Engineer: How does a small helical protein grip a site where arginine-rich loops run alongside helices bearing both acids and aromatic rings? The target is a putative pre-16S rRNA nuclease from Armatimonas, possibly just one domain of it.

Target sequence: MRLLGVDLGTKRIGIAVTDELGFGAYPRTTLARARSRAEDIAAILAWAEREAAEAIVIGLPLSFQGTKNDWTLHCERFAAALGESTALPIILQDEFLSSQEAQADLIAAGVSRKRRDAVIDQAAAVRILESYLKSQ

Starting minibinder, 79 residues: SWTARYDALLAKIEELKKESGEKAEEMKKELGEEFAALLADMLENGASEALILDTFYAANDNVEVNEILQALSDAWFNQ

The two are predicted to dock like this:
């Protein structure tokens, strides 16, 4: 089952895809956030069609203690609107990881801010898909 | 609070959806002004980025975009 993984960020959206059998996940691209939610949804659905995805997996960021915050609410609202715009199943995959230490490691290694952002976005989308595949 | 103001504006969008004609157009214009004021306050005073983004989306999807709302959107999304 081919899945599209989506990581919603403030300025960018990370995109990843699984293979046809759902054994592995691979990065695809990073999209800039559009001025409207409808435009972001259209871009995601275009990628889902391009990759022949059968479902879309969106990361749902939870606090360390599993409680919802403003980003959790944003992702839930986005997923609801996306679900109204497609017949594809929309799956919210809980993300319970702090990226603070990963960011610090990349800074210590001298990676530029722009490159760190791209790497983190695409890696997050892959991790979302990997976590979902493991939970099945 | 910003969340309370955001929620109040969402409720007004639901009222707008029940209207048509000249009244609906006037409500879109008034809401555009209210959203622009809320976003300007959020941006100046450091509201969470998630709430700012949701507020831009609520406005840009539903109301008449005025010059102030357009300028705030340009500044936010072109960073």
């Amino acid at each position: 089952m081919r899945l599209l993984g989506v990581d919603l960020g403030t300025k960018r959206i990370g995109i990843a895809v699984t293979d046809e059998l759902g054994f592995g996940a691979y990065p695809r691209t990073t999209l800039a956030r559009a001025r409207s939610r409808a435009e972001d949804i259209a871009a995601i659905l275009a990628w889902a069609e391009r990759e022949a995805a059968e479902a879309i997996v969106i990361g749902l960021p939870l606090s360390f203690q599993g409680t919802k915050n403003d980003w959790t609410l944003h992702c839930e609202r986005f997923a609801a609107a996306l679900g109204e715009s497609t017949a594809l199943p929309i799956i919210l995959q809980d993300e319970f990881l702090s990226s603070q230490e990963a960011q610090a490691d990349l800074i210590a290694a001298g990676v530029s801010r722009k490159r760190r952002d791209a790497v983190i976005d695409q890696a997050a989308a892959v991790r979302i898909l990997e976590s979902y595949l493991k939970s099945q | 609070s910003w969340t309370a103001r955001y929620d109040a504006l969402l409720a007004k969008i639901e009222e707008l959806k029940k209207e048509s004609g000249e009244k609906a157009e006037e409500m879109k214009k008034e809401l555009g002004e209210e959203f622009a004021a809320l976003l300007a306050d959020m941006l100046e005073n450091g509201a969470s980025e998630a709430l700012i983004l949701d507020t831009f989306y609520a406005a840009n999807d539903n109301v008449e975009v005025n010059e102030i709302l357009q300028a705030l959107s340009d500044a936010w999304f072109n960073q």

Analyst: It has to accommodate charges while covering greasy surface. In the starting model, the binder's third and fourth helices face the target's Thr10 and Lys11 loop, its Arg33 to Asp40 stretch, and a helix carrying Asp70, Trp71, His74 and Arg77. All structures and binding effects here are model predictions, and experiments might show otherwise.

Engineer: Every swap is in the binder, made on the best design so far. Is Ser48 to Ile with Trp76 to Ala a downgrade from the start?

Analyst: Yes, a large predicted downgrade, with no reliable bound structure. Ser48, in a loop, hydrogen-bonds to target Asp70, which isoleucine's side chain cannot do. Trp76, in helix 4, rests against target Thr10 and makes a backbone hydrogen bond with Lys11, and alanine removes its ring. Either loss could matter.

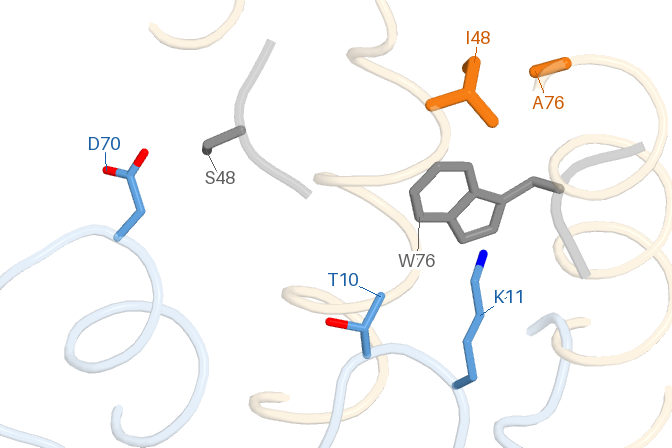
Ser48 to Ile and Trp76 to Ala on the earlier pose, with old side chains gray, new ones orange, and target Thr10, Lys11 and Asp70 blue. Only one of the repeated predictions is pictured each time, with dashes for its possible hydrogen bonds; the discussion ignores those that don't recur across predictions.

Engineer: Would ordering Phe56 to Gln with Gln70 to Gly give me a better binder?

Analyst: Yes, a better one by prediction, so both carry forward. In helix 3, Phe56 has no lasting target contact and Gln56 only grazes target Arg35. In helix 4, Gly70 gives up a similarly faint touch. Binder Leu53 and Tyr57 gain packing against target Arg33 and Phe78, respectively, while some hydrogen bonds disappear. The interface may be settling differently.

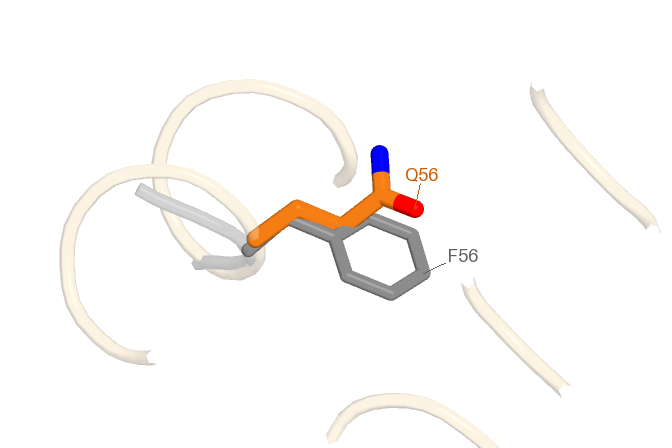
Phe56 to Gln, with no target residue close enough to draw.

Engineer: I'm worried Leu53 to Ala with Asp54 to Asn might wreck binding. Should I be?

Analyst: Yes, binding is predicted to worsen sharply, leaving no credible pose. Both sit in helix 3. Leu53 lies against target Arg33 and His74, while Asp54 hydrogen-bonds to His74 and forms a salt bridge with Arg77. The mutant removes hydrophobic bulk and a complementary charge together.

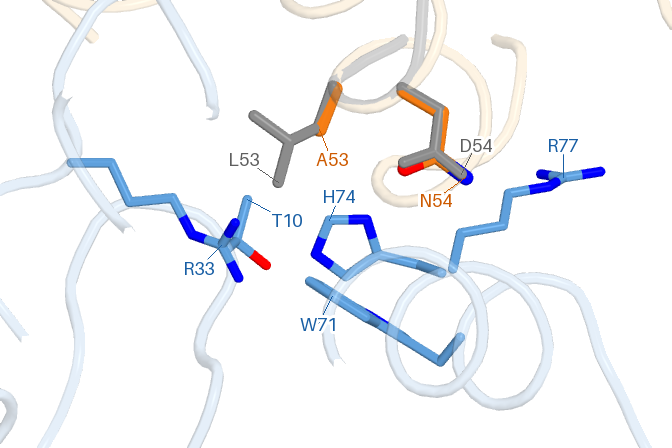
Leu53 to Ala and Asp54 to Asn on the earlier pose, near target Arg33, His74 and Arg77.

Engineer: Is the mutant with Glu49 to Asp and Ala71 to Gln a weaker or stronger partner?

Analyst: Stronger, the model suggests, and both swaps stay. Asp49, in helix 3, leans on target Thr10 as glutamate did, keeping the charge on a shorter side chain. Binder position 71, in helix 4, has no steady contact either way. The contacts don't explain the gain.

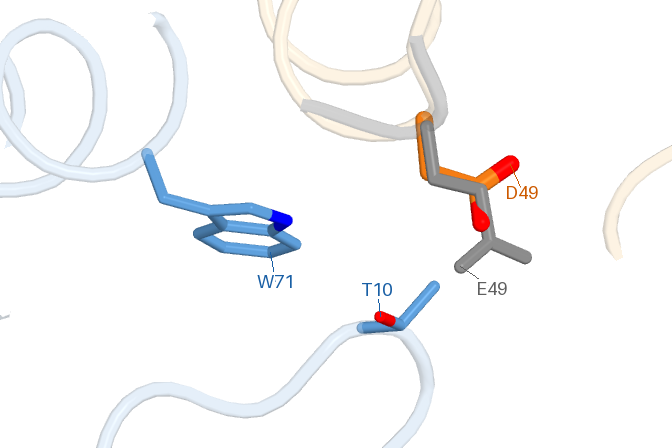
Glu49 to Asp beside target Thr10 and Trp71.

Engineer: Is binding gained or reduced with Asp49 to Thr and Leu51 to Lys?

Analyst: Greatly reduced in the prediction, which finds no dependable complex. Threonine replaces the acid beside target Thr10 with a neutral, branched side chain. Leu51 only brushes target Asp70, so it may mainly support the binder's fold, where lysine could be disruptive.

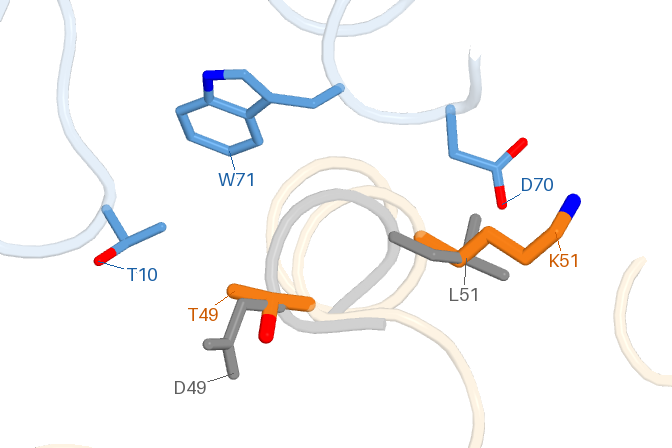
Asp49 to Thr and Leu51 to Lys near target Thr10, Asp70 and Trp71.

Engineer: Could Asp49 to Phe with Phe77 to Leu boost binding?

Analyst: No, binding is expected to fall steeply, and the pose becomes uncertain. Phe49 puts a large ring where a small acid meets target Thr10. Leu77, in helix 4, removes a ring that lies against target Arg33 and Arg35. This mutant can't separate the effects.

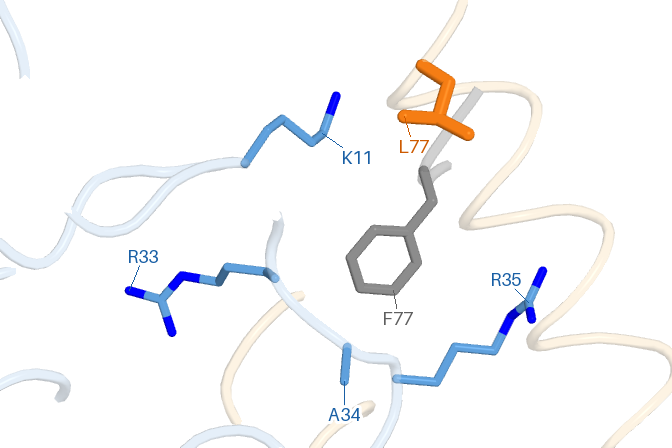
Phe77 to Leu on the earlier pose, near target Lys11, Arg33 and Arg35.

Engineer: Should Asp54 to Asn with Asn60 to Lys count as a downgrade?

Analyst: Yes, a severe computed downgrade, without a trustworthy pose. Asn54 cannot form the salt bridge to target Arg77. Asn60, in helix 3, hydrogen-bonds to the backbone of target Arg35, and lysine brings positive charge to that arginine. Both swaps plausibly spoil the charge match.

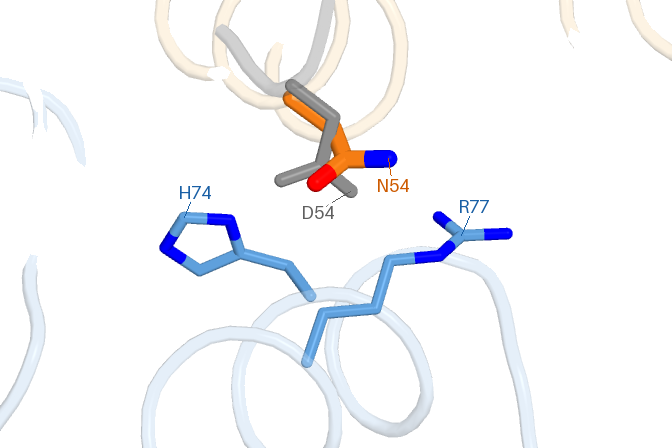
Asp54 to Asn on the earlier pose, facing target His74 and Arg77.

Engineer: Would I get a better binder from Leu53 to Asp with Tyr57 to Arg?

Analyst: No, a far worse one by prediction, with no convincing placement. Tyr57 hydrogen-bonds to target Arg33 and Asp40 and nestles among Arg35, Ser36, Arg37, His74 and Phe78. Arginine there would crowd other positive charges, while Asp53 puts a charge where leucine covers target Arg33 and His74.

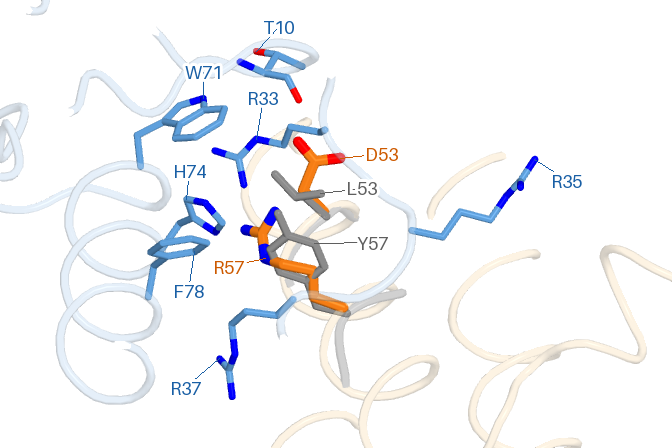
Leu53 to Asp and Tyr57 to Arg on the earlier pose, among target Arg33, Arg35, His74 and Phe78.

Engineer: Should I worry about Tyr57 to Trp with Asn60 to Ser?

Analyst: Yes, predicted binding drops heavily and no pose is secure. Tryptophan stays aromatic, but it is bulkier and lacks tyrosine's hydroxyl, the likely link to target Asp40. Serine may also be too short to reach target Arg35 as Asn60 does.

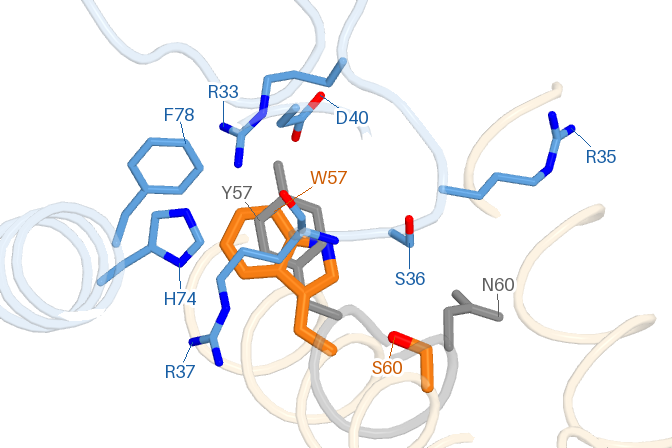
Tyr57 to Trp and Asn60 to Ser near target Arg33, Arg35 and Asp40.

Engineer: Do Trp2 to Leu and Ile68 to Glu make a weaker or stronger partner?

Analyst: Stronger, as modelled, and both are kept. Neither position, in helix 1 or helix 4, holds a target contact before or after. Binder Tyr57 gains packing with target Asp40, and Asn60 loses its hydrogen bond to Arg35. Extra negative charge might suit this basic site, but the contacts offer no clear cause.

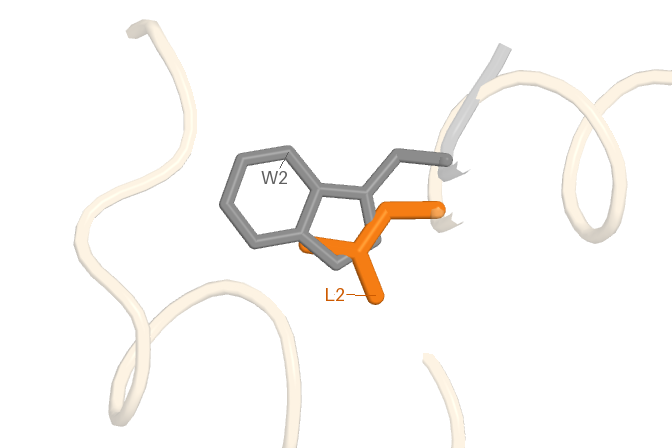
Trp2 to Leu, with no target residue near enough to show.

Engineer: With Tyr6 to Trp and Asp61 to Leu, is binding gained or reduced?

Analyst: Much reduced, according to the model, which cannot place the binder reliably. Asp61, in helix 3, hydrogen-bonds to the backbone of target Arg37 and Ala38. It probably caps the start of that helix, which leucine cannot do. Tyr6, in helix 1, only skims target Arg77, though a larger ring could disturb the fold.

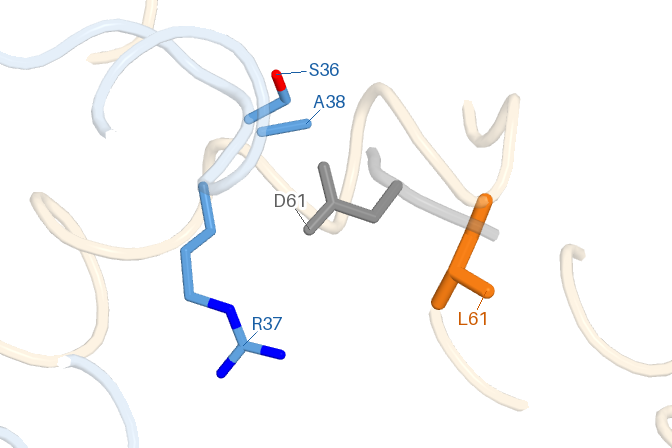
Asp61 to Leu on the earlier pose, beside target Ser36, Arg37 and Ala38.

Engineer: Might Asp61 to Phe with Phe77 to Leu strengthen binding?

Analyst: No, it is predicted to weaken it. Phe61 loses aspartate's hold on target Arg37 and Ala38, whereas Leu77 still meets target Arg35 and also reaches Arg33. That points toward position 61, and hints that Phe49 was the greater problem in the earlier Leu77 mutant, though neither is isolated.

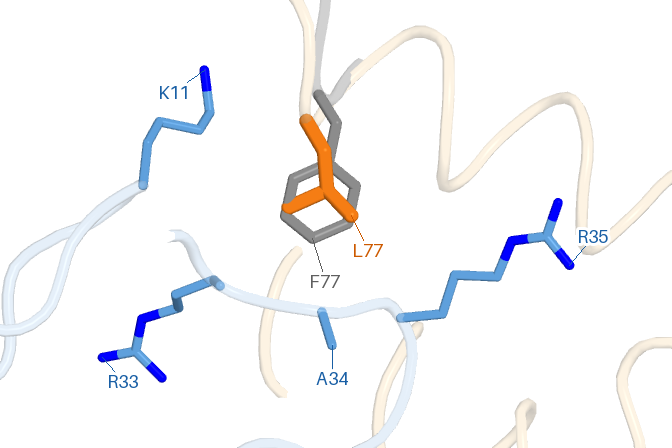
Phe77 to Leu against target Lys11, Arg33 and Arg35.

Engineer: Is Gln56 to Leu with Trp76 to Tyr a step down?

Analyst: Yes, a predicted step down. Leu56 grazes target Arg35 just as glutamine does. Tyr76 keeps the backbone hydrogen bond and packing with target Lys11 but loses tryptophan's contact with Thr10, and binder Ser48 stops packing against target Asp70. The smaller ring may cover the loop less well.

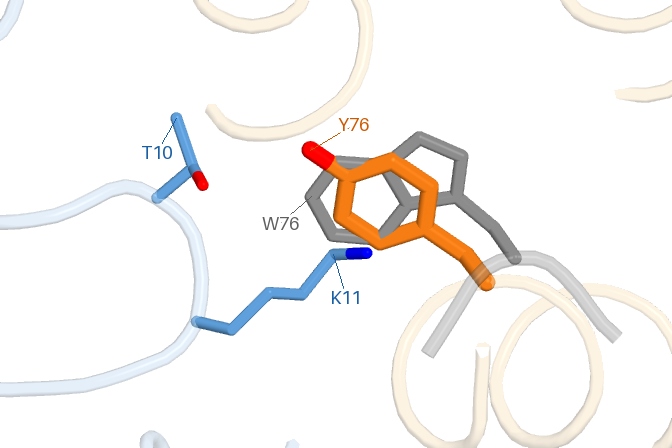
Trp76 to Tyr beside target Thr10 and Lys11.

Engineer: Would ordering Asp54 to Asn with Ser73 to Val improve on what I have?

Analyst: No, the prediction is far worse. Asn54 still hydrogen-bonds to target His74 but loses the packing there and the salt bridge to Arg77. Val73, in helix 4, drops serine's faint touch on target Arg35, and binder Trp76 loses contacts with the Thr10 loop. Every Asn54 mutant so far fares badly, suggesting the charge matters, although each includes another swap.

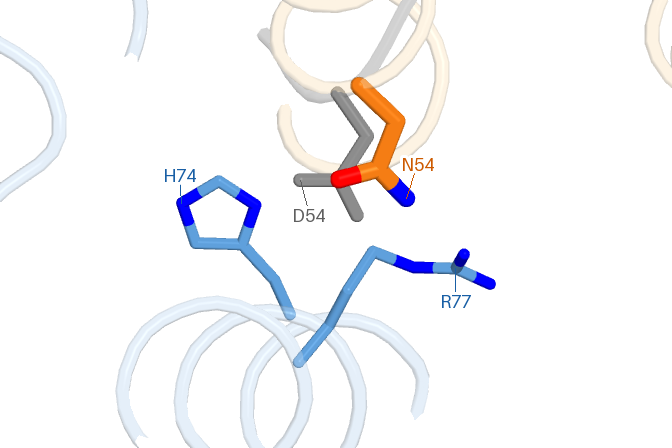
Asp54 to Asn opposite target His74 and Arg77.

Engineer: Is there reason to fear Asp7 to Asn with Asn66 to Pro?

Analyst: No, they are expected to enhance binding, and both join the best design so far. Neither position has a steady target contact, before or after. Pro66 may stiffen the loop leading into helix 4, where binder Phe77 now also meets target Lys11. Asn7, in helix 1, could contribute too.

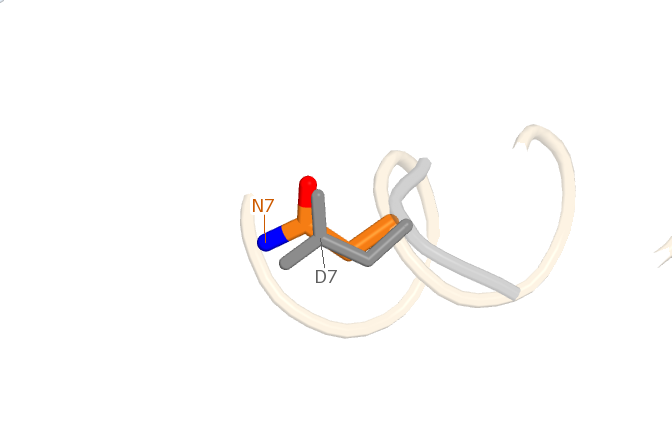
Asp7 to Asn, with no target residue within drawing range.

Engineer: Is the partner weaker or stronger with Leu53 to Thr and Asp61 to Gln?

Analyst: Much weaker, it appears from the model, with no settled pose. Leu53 now spans target Arg33, Trp71 and His74, and threonine is smaller and more polar. Gln61 is longer than aspartate and uncharged, so it probably suits the backbone of target Arg37 and Ala38 less well.

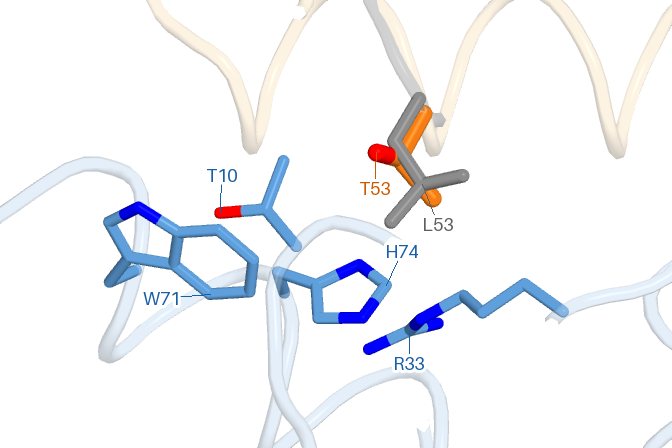
Leu53 to Thr on the earlier pose, near target Arg33, Trp71 and His74.

Engineer: Do I gain or lose binding with Asn60 to Gly and Trp76 to Tyr?

Analyst: You lose some, by prediction. Asn60 sits against target Arg35 and Ser36, which glycine hardly reaches. Tyr76 keeps only the backbone hydrogen bond to target Lys11. Binder Glu67 gains a salt bridge to target Arg35, but that apparently doesn't offset the thinner packing.

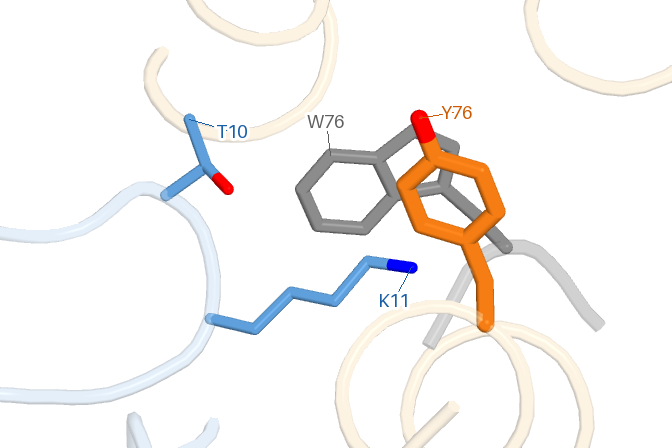
Trp76 to Tyr near target Thr10 and Lys11.

Engineer: Could Leu53 to Ile with Trp76 to Tyr boost binding?

Analyst: No, predicted binding stays about level, so the design is unchanged. Ile53 keeps target Trp71 and His74 and trades Arg33 for Thr10, the residue Tyr76 gives up while holding Lys11. Isoleucine may be compensating, or tyrosine may cost little and its partner swaps explain the earlier declines.

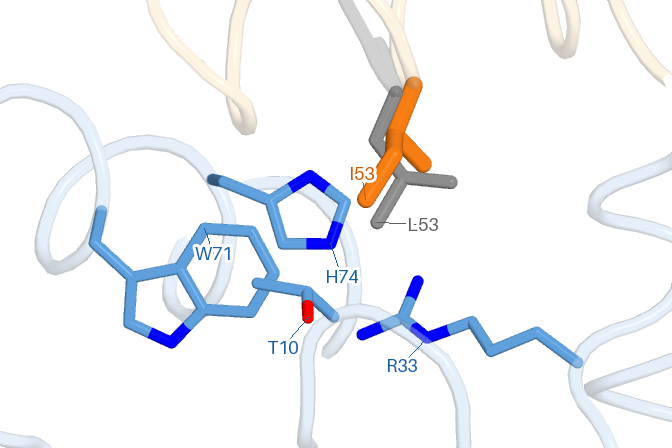
Leu53 to Ile among target Thr10, Arg33, Trp71 and His74.

Engineer: Would you call Gln56 to Tyr with Phe77 to Ser a downgrade?

Analyst: Yes, a major one in the predictions. Tyr56 makes fuller contact with target Arg35 than glutamine does. But Phe77 lies across target Lys11, Arg33 and Arg35, while serine just brushes Lys11, and binder Trp76 loses target Thr10. Uncovering those long side chains probably outweighs the new contact.

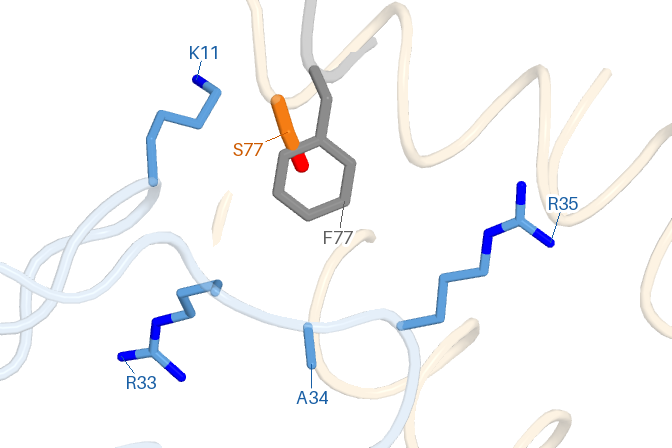
Phe77 to Ser near target Lys11, Arg33 and Arg35.

Engineer: Which design comes out best overall?

Analyst: The one combining Trp2 to Leu, Asp7 to Asn, Glu49 to Asp, Phe56 to Gln, Asn66 to Pro, Ile68 to Glu, Gln70 to Gly and Ala71 to Gln. It is predicted to bind far better than the start, with a confidently modelled interface.

Final sequence: SLTARYNALLAKIEELKKESGEKAEEMKKELGEEFAALLADMLENGASDALILDTQYAANDNVEVPEELGQLSDAWFNQ

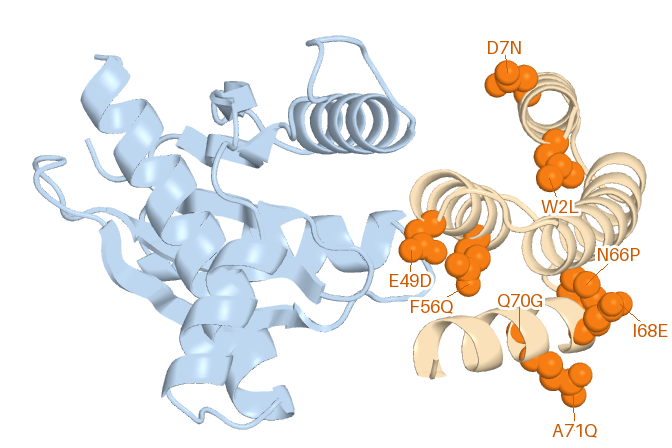
The final complex, with the target pale blue, the binder pale orange, and side chains that differ from the start as orange spheres.

Engineer: So what does this target want from a binder?

Analyst: The predictions favor an interface built on helix 3. Binder Tyr57 supplies a ring and hydroxyl between target Arg33, Asp40, His74 and Phe78. Position 53 suits leucine, or perhaps isoleucine, against target Trp71 and His74. Aspartates fit at 54, for target His74 and Arg77, and at 61, for the backbone of Arg37 and Ala38.

Around that core, they favor binder Ser48 and Ala50 by target Asp70, a short acid at 49 by Thr10, and Asn60 and Asp74 by Arg35. Helix 4 should offer an aromatic at 76 and a sizeable hydrophobic side chain at 77 to cover the target's loops.

Since all swaps come in pairs, these individual preferences are inferences. The predicted gains come mostly from swaps outside the main contacts, and the pattern argues against neutralizing the interface acids, shrinking the hydrophobic anchors, replacing Tyr57, or aiming positive charge at the target's arginines.